# A nanobody against a DUF4304 protein

A phenylalanine sits in a loop of our target, next to a second phenylalanine and a short way from a patch of β-strands. The target is a DUF4304 domain-containing protein from an unclassified Methylophilus, possibly just one domain of it, and our binder is a nanobody. The structures and outcomes I describe are a model's predictions, plausible but untested by experiment.

Target sequence: MREYSTIRDAIKSLGATVAEEHLQPEFFGGSAYCVFNANQGSQFRLVWDGKEGYGFLQSATSPEQWQDIGPHLSGVANPQAPKFVELLSIAKALINGTTTV

Starting nanobody: QVQLVESGGGLVQAGGSLTLSCVASGRTSSIKVMGWFRQAPGKEREFVAAIDWRDGSTNYADSVKGRFTISRDDAKNTVYLQMNSLKPEETAVYYCAASRRFVLLSPRDSDDYWGQGTQVTVSS

Backbone model:
Amino acid sequence: MREYSTIRDAIKSLGATVAEEHLQPEFFGGSAYCVFNANQGSQFRLVWDGKEGYGFLQSATSPEQWQDIGPHLSGVANPQAPKFVELLSIAKALINGTTTV
Amino acid sequence: QVQLVESGGGLVQAGGSLTLSCVASGRTSSIKVMGWFRQAPGKEREFVAAIDWRDGSTNYADSVKGRFTISRDDAKNTVYLQMNSLKPEETAVYYCAASRRFVLLSPRDSDDYWGQGTQVTVSS
Repeated sequence: MREYSTIRDAIKSLGATVAEEHLQPEFFGGSAYCVFNANQGSQFRLVWDGKEGYGFLQSATSPEQWQDIGPHLSGVANPQAPKFVELLSIAKALINGTTTV
Repeated sequence: QVQLVESGGGLVQAGGSLTLSCVASGRTSSIKVMGWFRQAPGKEREFVAAIDWRDGSTNYADSVKGRFTISRDDAKNTVYLQMNSLKPEETAVYYCAASRRFVLLSPRDSDDYWGQGTQVTVSS
């Protein structure tokens, strides 16, 4: 769960506000997701798979549907790691309303 | 898609036992985890137990450890929850759930699948 918190807090530092957060520490190695408000009412979320030990982003296509975007980020001690930088770049683009690849 | 159908719920006296079953059908090959959640009236849905579909490892909520056992039958795509020493506070609708990833299972998530629920009532 520390890796999840590290990524979540980094996204918050980009200016994203949290709409919803769910933690399930008893579900295998702990799982979680955090929904952020993005540009003009759109939403994206951070998802943490605690059993396999990685996080990733999803964008909302509707209130009940999510699409995976960007890299899977594991072993997260260093926010300068290429996949961490890429993940934050995608989050920043979603917050600002610009599209990355 | 994946369909989940629970069975085995009912009325049981406190201290009694009950076995729930959940049969998965459809495109089940991508499922990584199956498990059970429960929701008592006026409460949020809570985790009970889960089983990793690939390696068979299990995980339990602290409140049920030692009393409940989750198991599977791969040939039938079925997961079971054996509930022993039942308490009145375990009265709830029990939901079977499956996911393509090890994440919190949510009704609002298109990658997670839920059954209709089966009522378990534990009388005092």

That phenylalanine is the target's F28, and its neighbor is F27. Numbering runs sequentially along each chain, with no antibody scheme. Every swap is in the nanobody, and each mutant is built on the running best and compared with it.

## The phenylalanine loop and the strands beside it

We begin in CDR2 with A50K, which is far less likely to bind, by the model. The alanine lies against the target's F27 and F28, whereas with lysine the model cannot place the binder reliably. A long, charged side chain probably has no room against those rings.

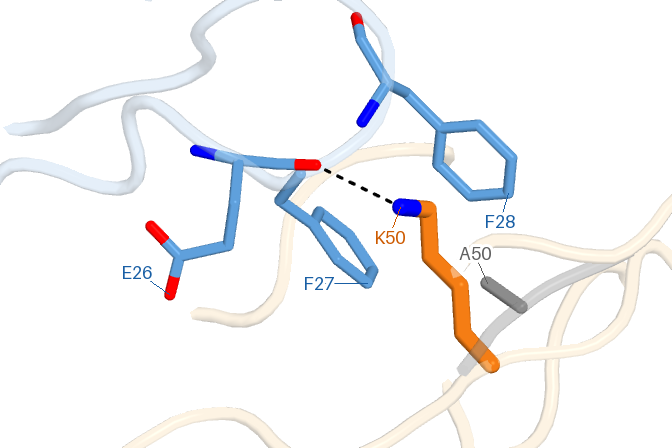
A50K beside target E26, F27 and F28, with the old side chain in gray, the new one in orange and target residues in blue. Throughout, dashed lines are the polar contacts of just the one model drawn; a bond that most other predictions lack is treated as absent in the text.

D109G, in CDR3, is predicted to stabilize the complex and becomes the running best. The aspartate forms a salt bridge with target R45, while glycine only grazes R45 and E64. But the binder's L105 now settles against target R45 and V47, so giving up the bridge may let the loop seat itself better.

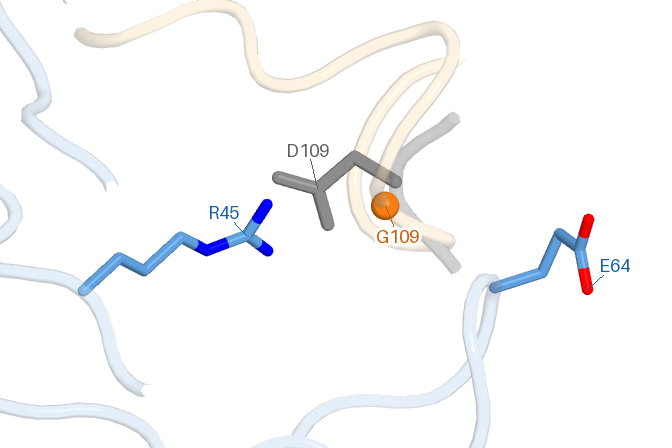
D109G with target R45 and E64.

With L104H, the modelled interaction gets weaker. Both residues make a backbone hydrogen bond to target Q24, but leucine touches target F27, while histidine lies against H22 and Q24 instead. Leaving that aromatic ring may be the cost.

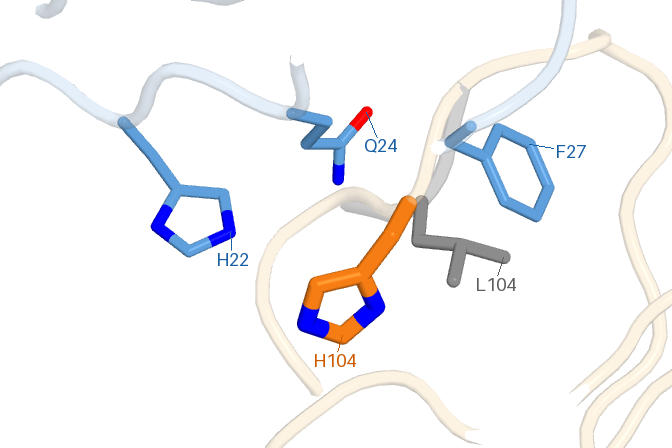
L104H with target H22, Q24 and F27.

The pair V33W and N59V scores above the running best, and we keep both. Tryptophan, in CDR1, offers target F27 and F28 a broader surface than valine does. At binder position 59, valine stays on F28 but gives up the asparagine's hydrogen bond to the backbone of target E26. Further off, the binder's S106 and P107 gain backbone hydrogen bonds to target Y33 and R45, respectively. More nonpolar surface plausibly suits the phenylalanines, though we cannot divide the credit between the swaps.

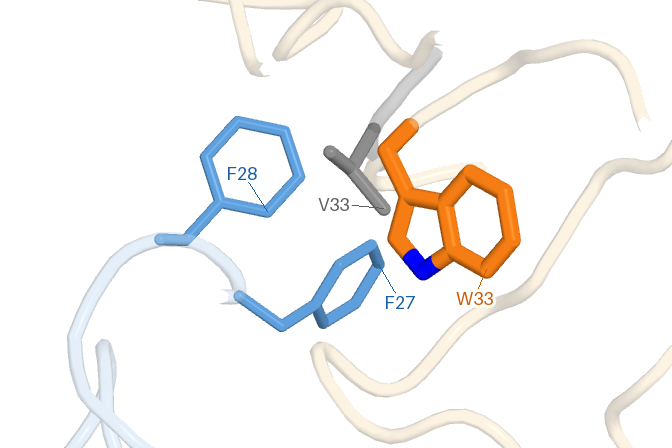
V33W with target F27 and F28.

A50G with P107L is predicted to destabilize the complex. Glycine loses most of the alanine's contact with target F28. The proline has a backbone hydrogen bond to target R45 and rests against E64 and W66, whereas leucine finds no lasting partner. Either loss could be responsible.

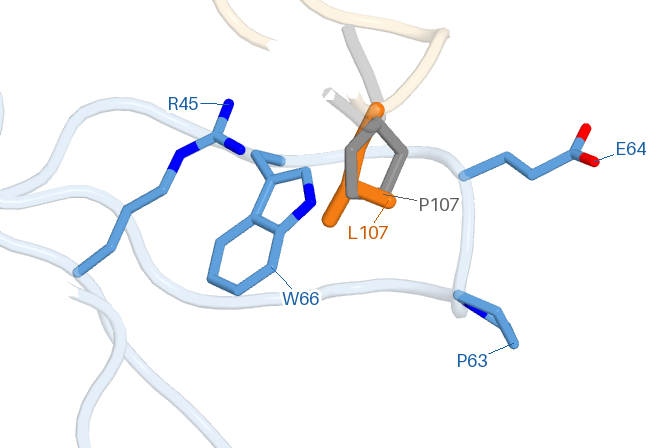
P107L with target R45, P63, E64 and W66.

## CDR3 along the strands

F102Y is more likely to bind, by the model, and is carried forward. Tyrosine keeps the phenylalanine's contacts with target F28, D49, K51 and E52, and its backbone hydrogen bonds to S31 and D49. The binder's R108 also gains a backbone pairing with target W66. A hydroxyl may suit the charged surroundings of this ring, but no new bond from it explains the gain.

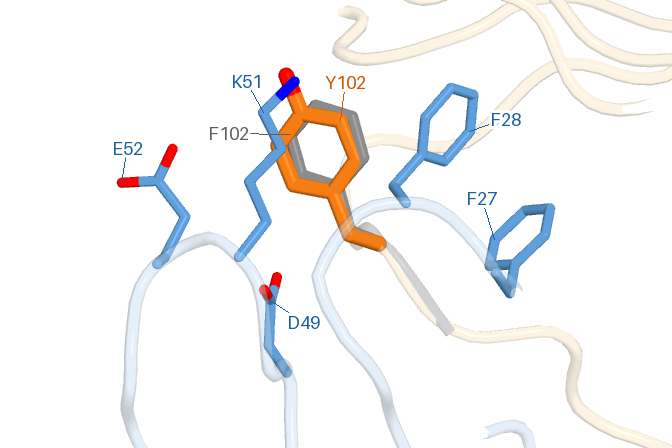
F102Y with target F27, F28, D49, K51 and E52.

The reverse swap G109D scores below the running best. The salt bridge to target R45 returns, but the binder's R101 loses its hydrogen bond to target Y54, and its Y102 loses the backbone bond to target D49. Again the bridge seems to come at the expense of the rest of the loop.

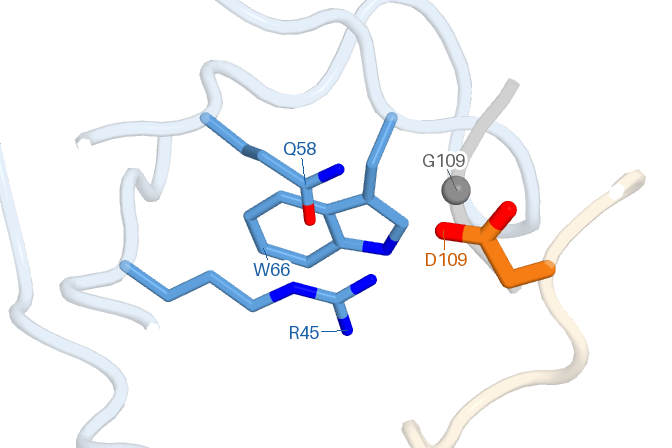
G109D with target R45, Q58 and W66.

When R101H and V103W arrive together, the modelled interaction gets much weaker. The arginine hydrogen-bonds to target Y54, lies against F56 and forms a salt bridge with D68; the shorter histidine holds none of these. Tryptophan trades the valine's contact with target S31 for D49 and F56, while keeping V47. The whole pose shifts, and the binder's Y102 loses its backbone bonds. Lost reach, added bulk or both could be to blame.

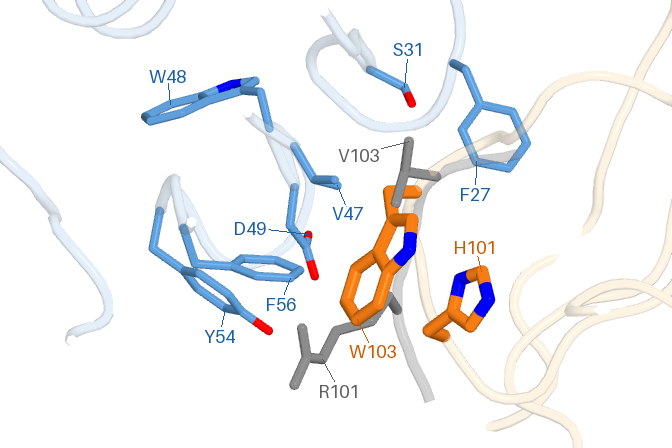
R101H and V103W with target S31, V47, D49, Y54 and F56.

## CDR2 and the target's lysine

D52Y is less likely to bind, by the model. The aspartate touches target F28 and forms a salt bridge with K51. Tyrosine touches both and adds a hydrogen bond to the F28 backbone, but it has no charge to offer the lysine.

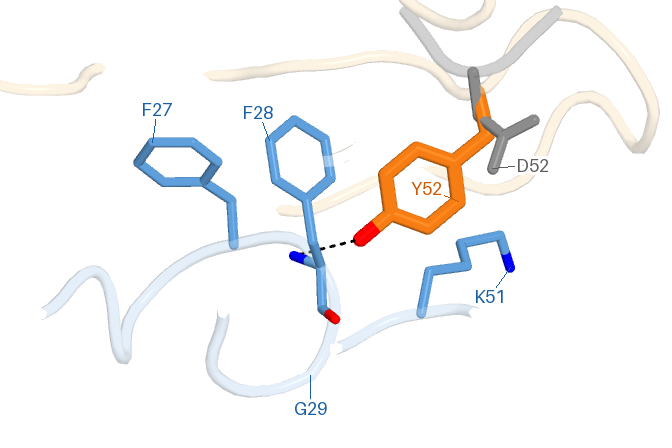
D52Y with target F27, F28, G29 and K51.

D52T also scores below the running best. Threonine is close to aspartate in size and keeps the contact with target F28, yet the salt bridge is gone. Since a large and a small neutral residue both fall short, the charge is probably what counts here.

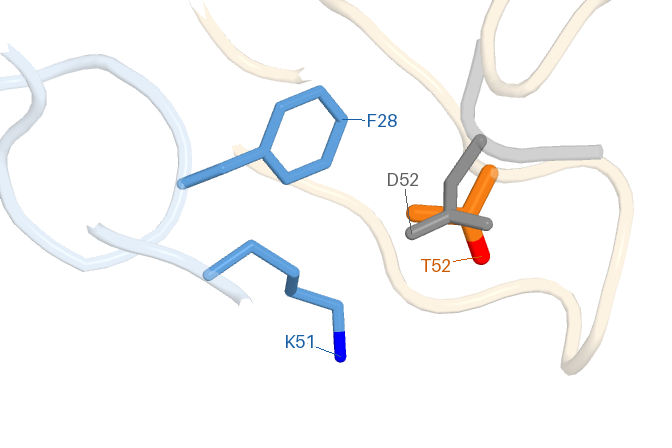
D52T with target F28 and K51.

## The CDR3 side chains and backbone

Y102D with L105I is predicted to destabilize the complex severely. Aspartate removes the ring from target F28 and puts a negative charge near target D49 and E52, where repulsion is likely. Isoleucine keeps only target V47 from the leucine's contacts with Y33, R45 and V47. Both swaps look unfavorable, and this mutant does not separate them.

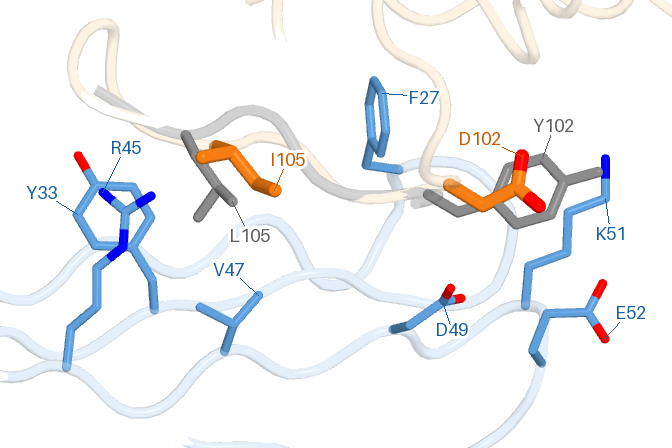
Y102D and L105I with target Y33, R45, V47, D49, K51 and E52.

P107Y scores far below the running best. Tyrosine still touches target E64, but loses the proline's contact with W66 and its backbone bond to R45. Proline restricts the backbone, and may hold the loop in a shape that a larger ring cannot reproduce.

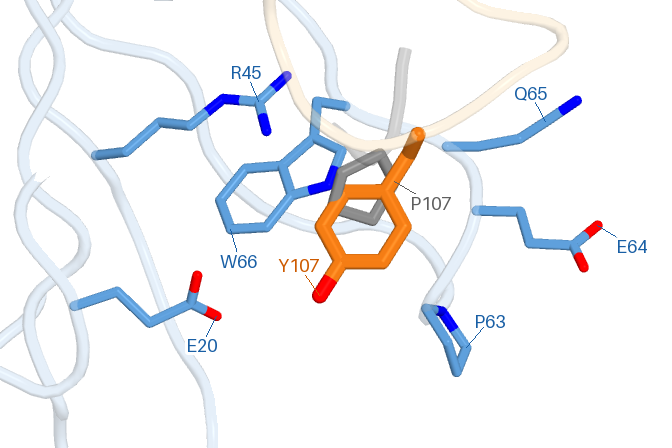
P107Y with target R45, E64 and W66.

The double mutant Y102A and S106T is much less likely to bind, by the model. Alanine keeps the backbone bonds to target S31 and D49, but its only remaining side-chain partner is K51. Threonine preserves the serine's backbone bond to target Y33. The binder's R108 and S110 also lose their backbone pairing with target W66. I suspect the missing ring, although the threonine may contribute.

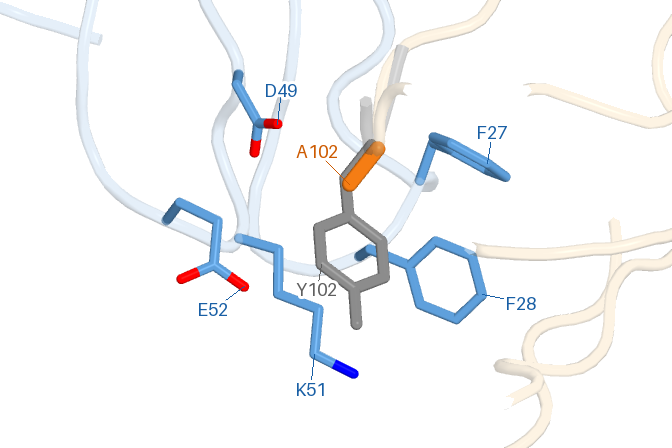
Y102A with target F28, D49, K51 and E52.

V103L makes the modelled interaction weaker. Valine fits against target S31 and V47; leucine keeps V47 but moves from S31 to A32 and Y33. Meanwhile the binder's L105 loses target Y33, and its Y102 loses the backbone bond to target D49. Even one extra carbon may crowd the neighbors.

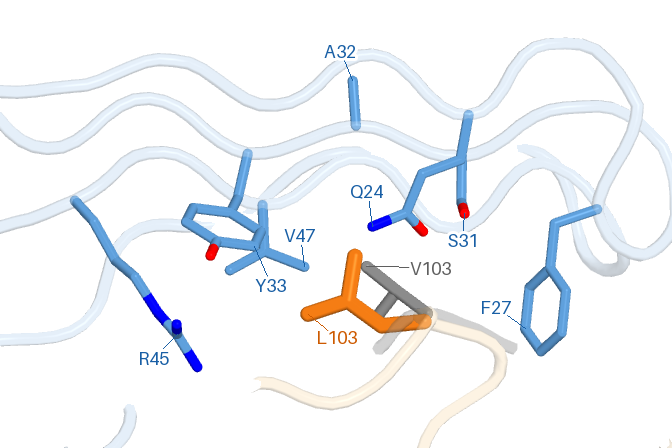
V103L with target S31, A32, Y33 and V47.

G109S is predicted to destabilize the complex greatly. Serine, like glycine, only brushes target R45, Q58, Q65 and W66, so the contacts offer no explanation. With aspartate also disfavored, the loop may need a backbone conformation that comes easily only to glycine.

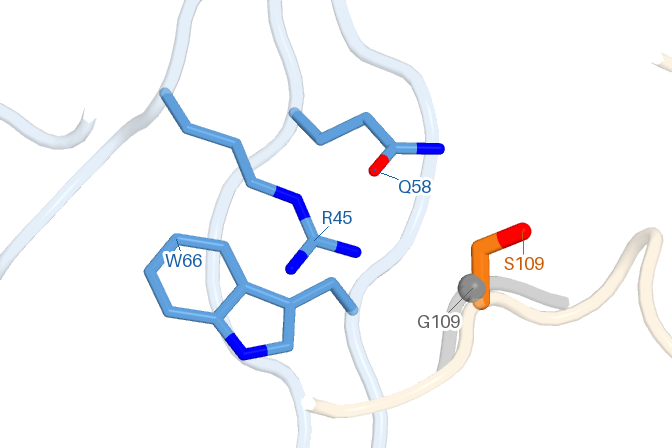
G109S with target R45, Q58 and W66.

## Around the phenylalanine pair

I51P scores far below the running best. Neither residue has much contact with target F28, yet distant CDR3 contacts with target Y54, D49 and Q24 are lost. Proline lacks a backbone NH and may distort the strand leading into CDR2, upsetting the wider fit.

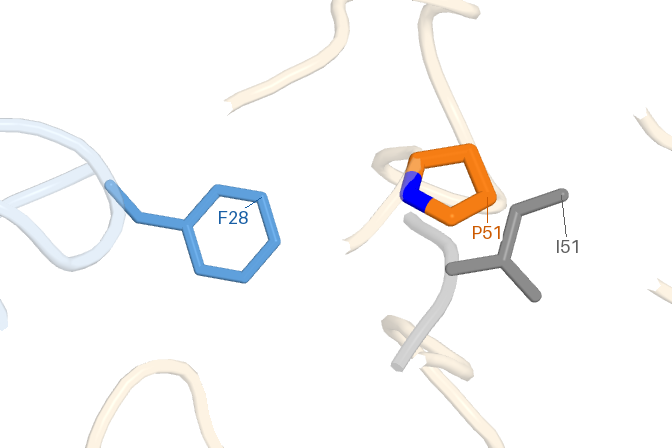
I51P with target F28.

We return to L104H, now alongside the binder's W33, V59 and Y102, and the modelled interaction gets stronger. It joins the running best. This time histidine keeps the leucine's contacts with target Q24 and F27, including the backbone bond to Q24, and the binder's A50 regains contact with F27. A polar ring plausibly suits a spot between an amide and an aromatic, provided its surroundings hold it there. The same swap can therefore go either way, depending on the background.

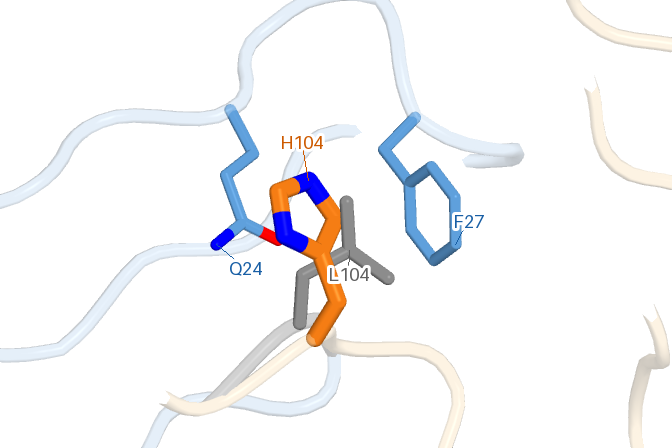
L104H with target Q24 and F27.

V59Y is far less likely to bind, by the model. Tyrosine touches target F28 just as valine does, but the binder's S106 and P107 lose their backbone bonds to target Y33 and R45. The extra bulk may tilt the nanobody and loosen CDR3.

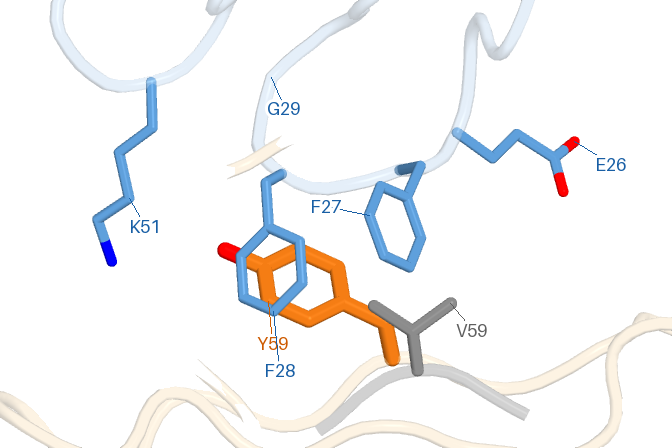
V59Y with target E26, F27, F28, G29 and K51.

## The proline by the target's tryptophan

P107V is predicted to destabilize the complex. Valine keeps none of the proline's contacts with target R45, E64 and W66, and the binder's S110 loses its backbone pairing with W66. A new salt bridge from binder R108 to target E64 does not make up for this. Since valine is close to proline in size, backbone shape is the likelier explanation.

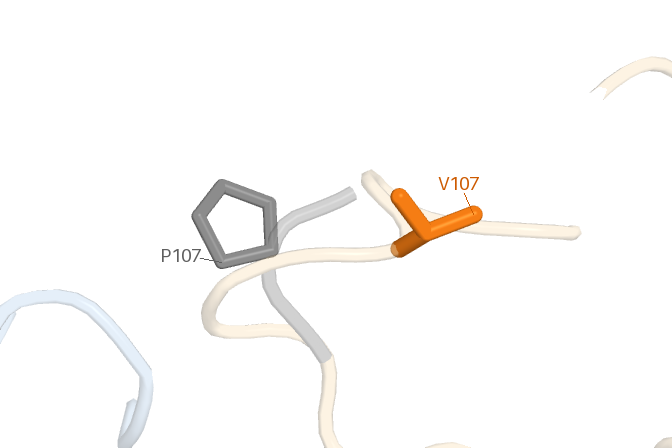
P107V with the old binder laid onto the new pose, where no target residue is near enough to be drawn.

## What this target wants

The best design overall carries V33W, N59V, F102Y, L104H and D109G. It scores far above the starting nanobody, and its predicted interface is confident.

Final nanobody: QVQLVESGGGLVQAGGSLTLSCVASGRTSSIKWMGWFRQAPGKEREFVAAIDWRDGSTVYADSVKGRFTISRDDAKNTVYLQMNSLKPEETAVYYCAASRRYVHLSPRGSDDYWGQGTQVTVSS

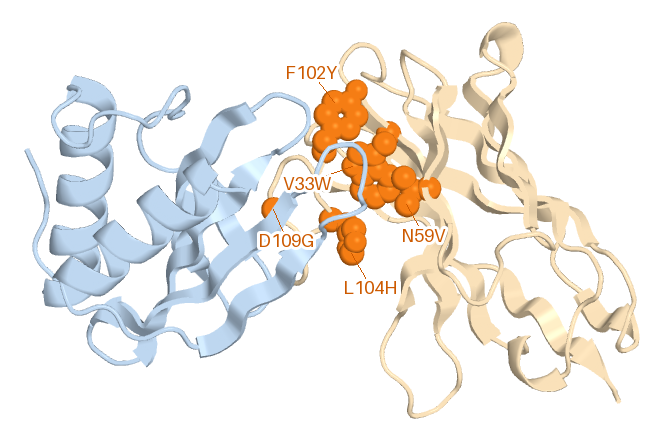
The final complex, with the target in pale blue, the binder in pale orange and the side chains that differ from the start as orange spheres.

The predictions favor a closely fitted cover for the target's F27 and F28: the binder's broad W33, small A50 and compact V59, with H104 between target F27 and Q24 once those neighbors are in place. They also favor an aromatic at binder position 102, preferably tyrosine, and a negative charge at 52 facing target K51.

Along the strands, the favored CDR3 has R101 reaching target Y54, F56 and D68, a small V103 against target V47, and L105 against target Y33, R45 and V47, though R101 and L105 are tested only in double mutants. Proline at 107 and glycine at 109 appear to shape the loop for its backbone hydrogen bonds.

The predictions argue against lysine at binder position 50, proline at 51, extra bulk at 59 or 103, and probably an acid at 102 beside target D49 and E52. They also argue against a salt bridge from position 109 to target R45, where the fit of the whole loop seems to matter more than one pair of charges.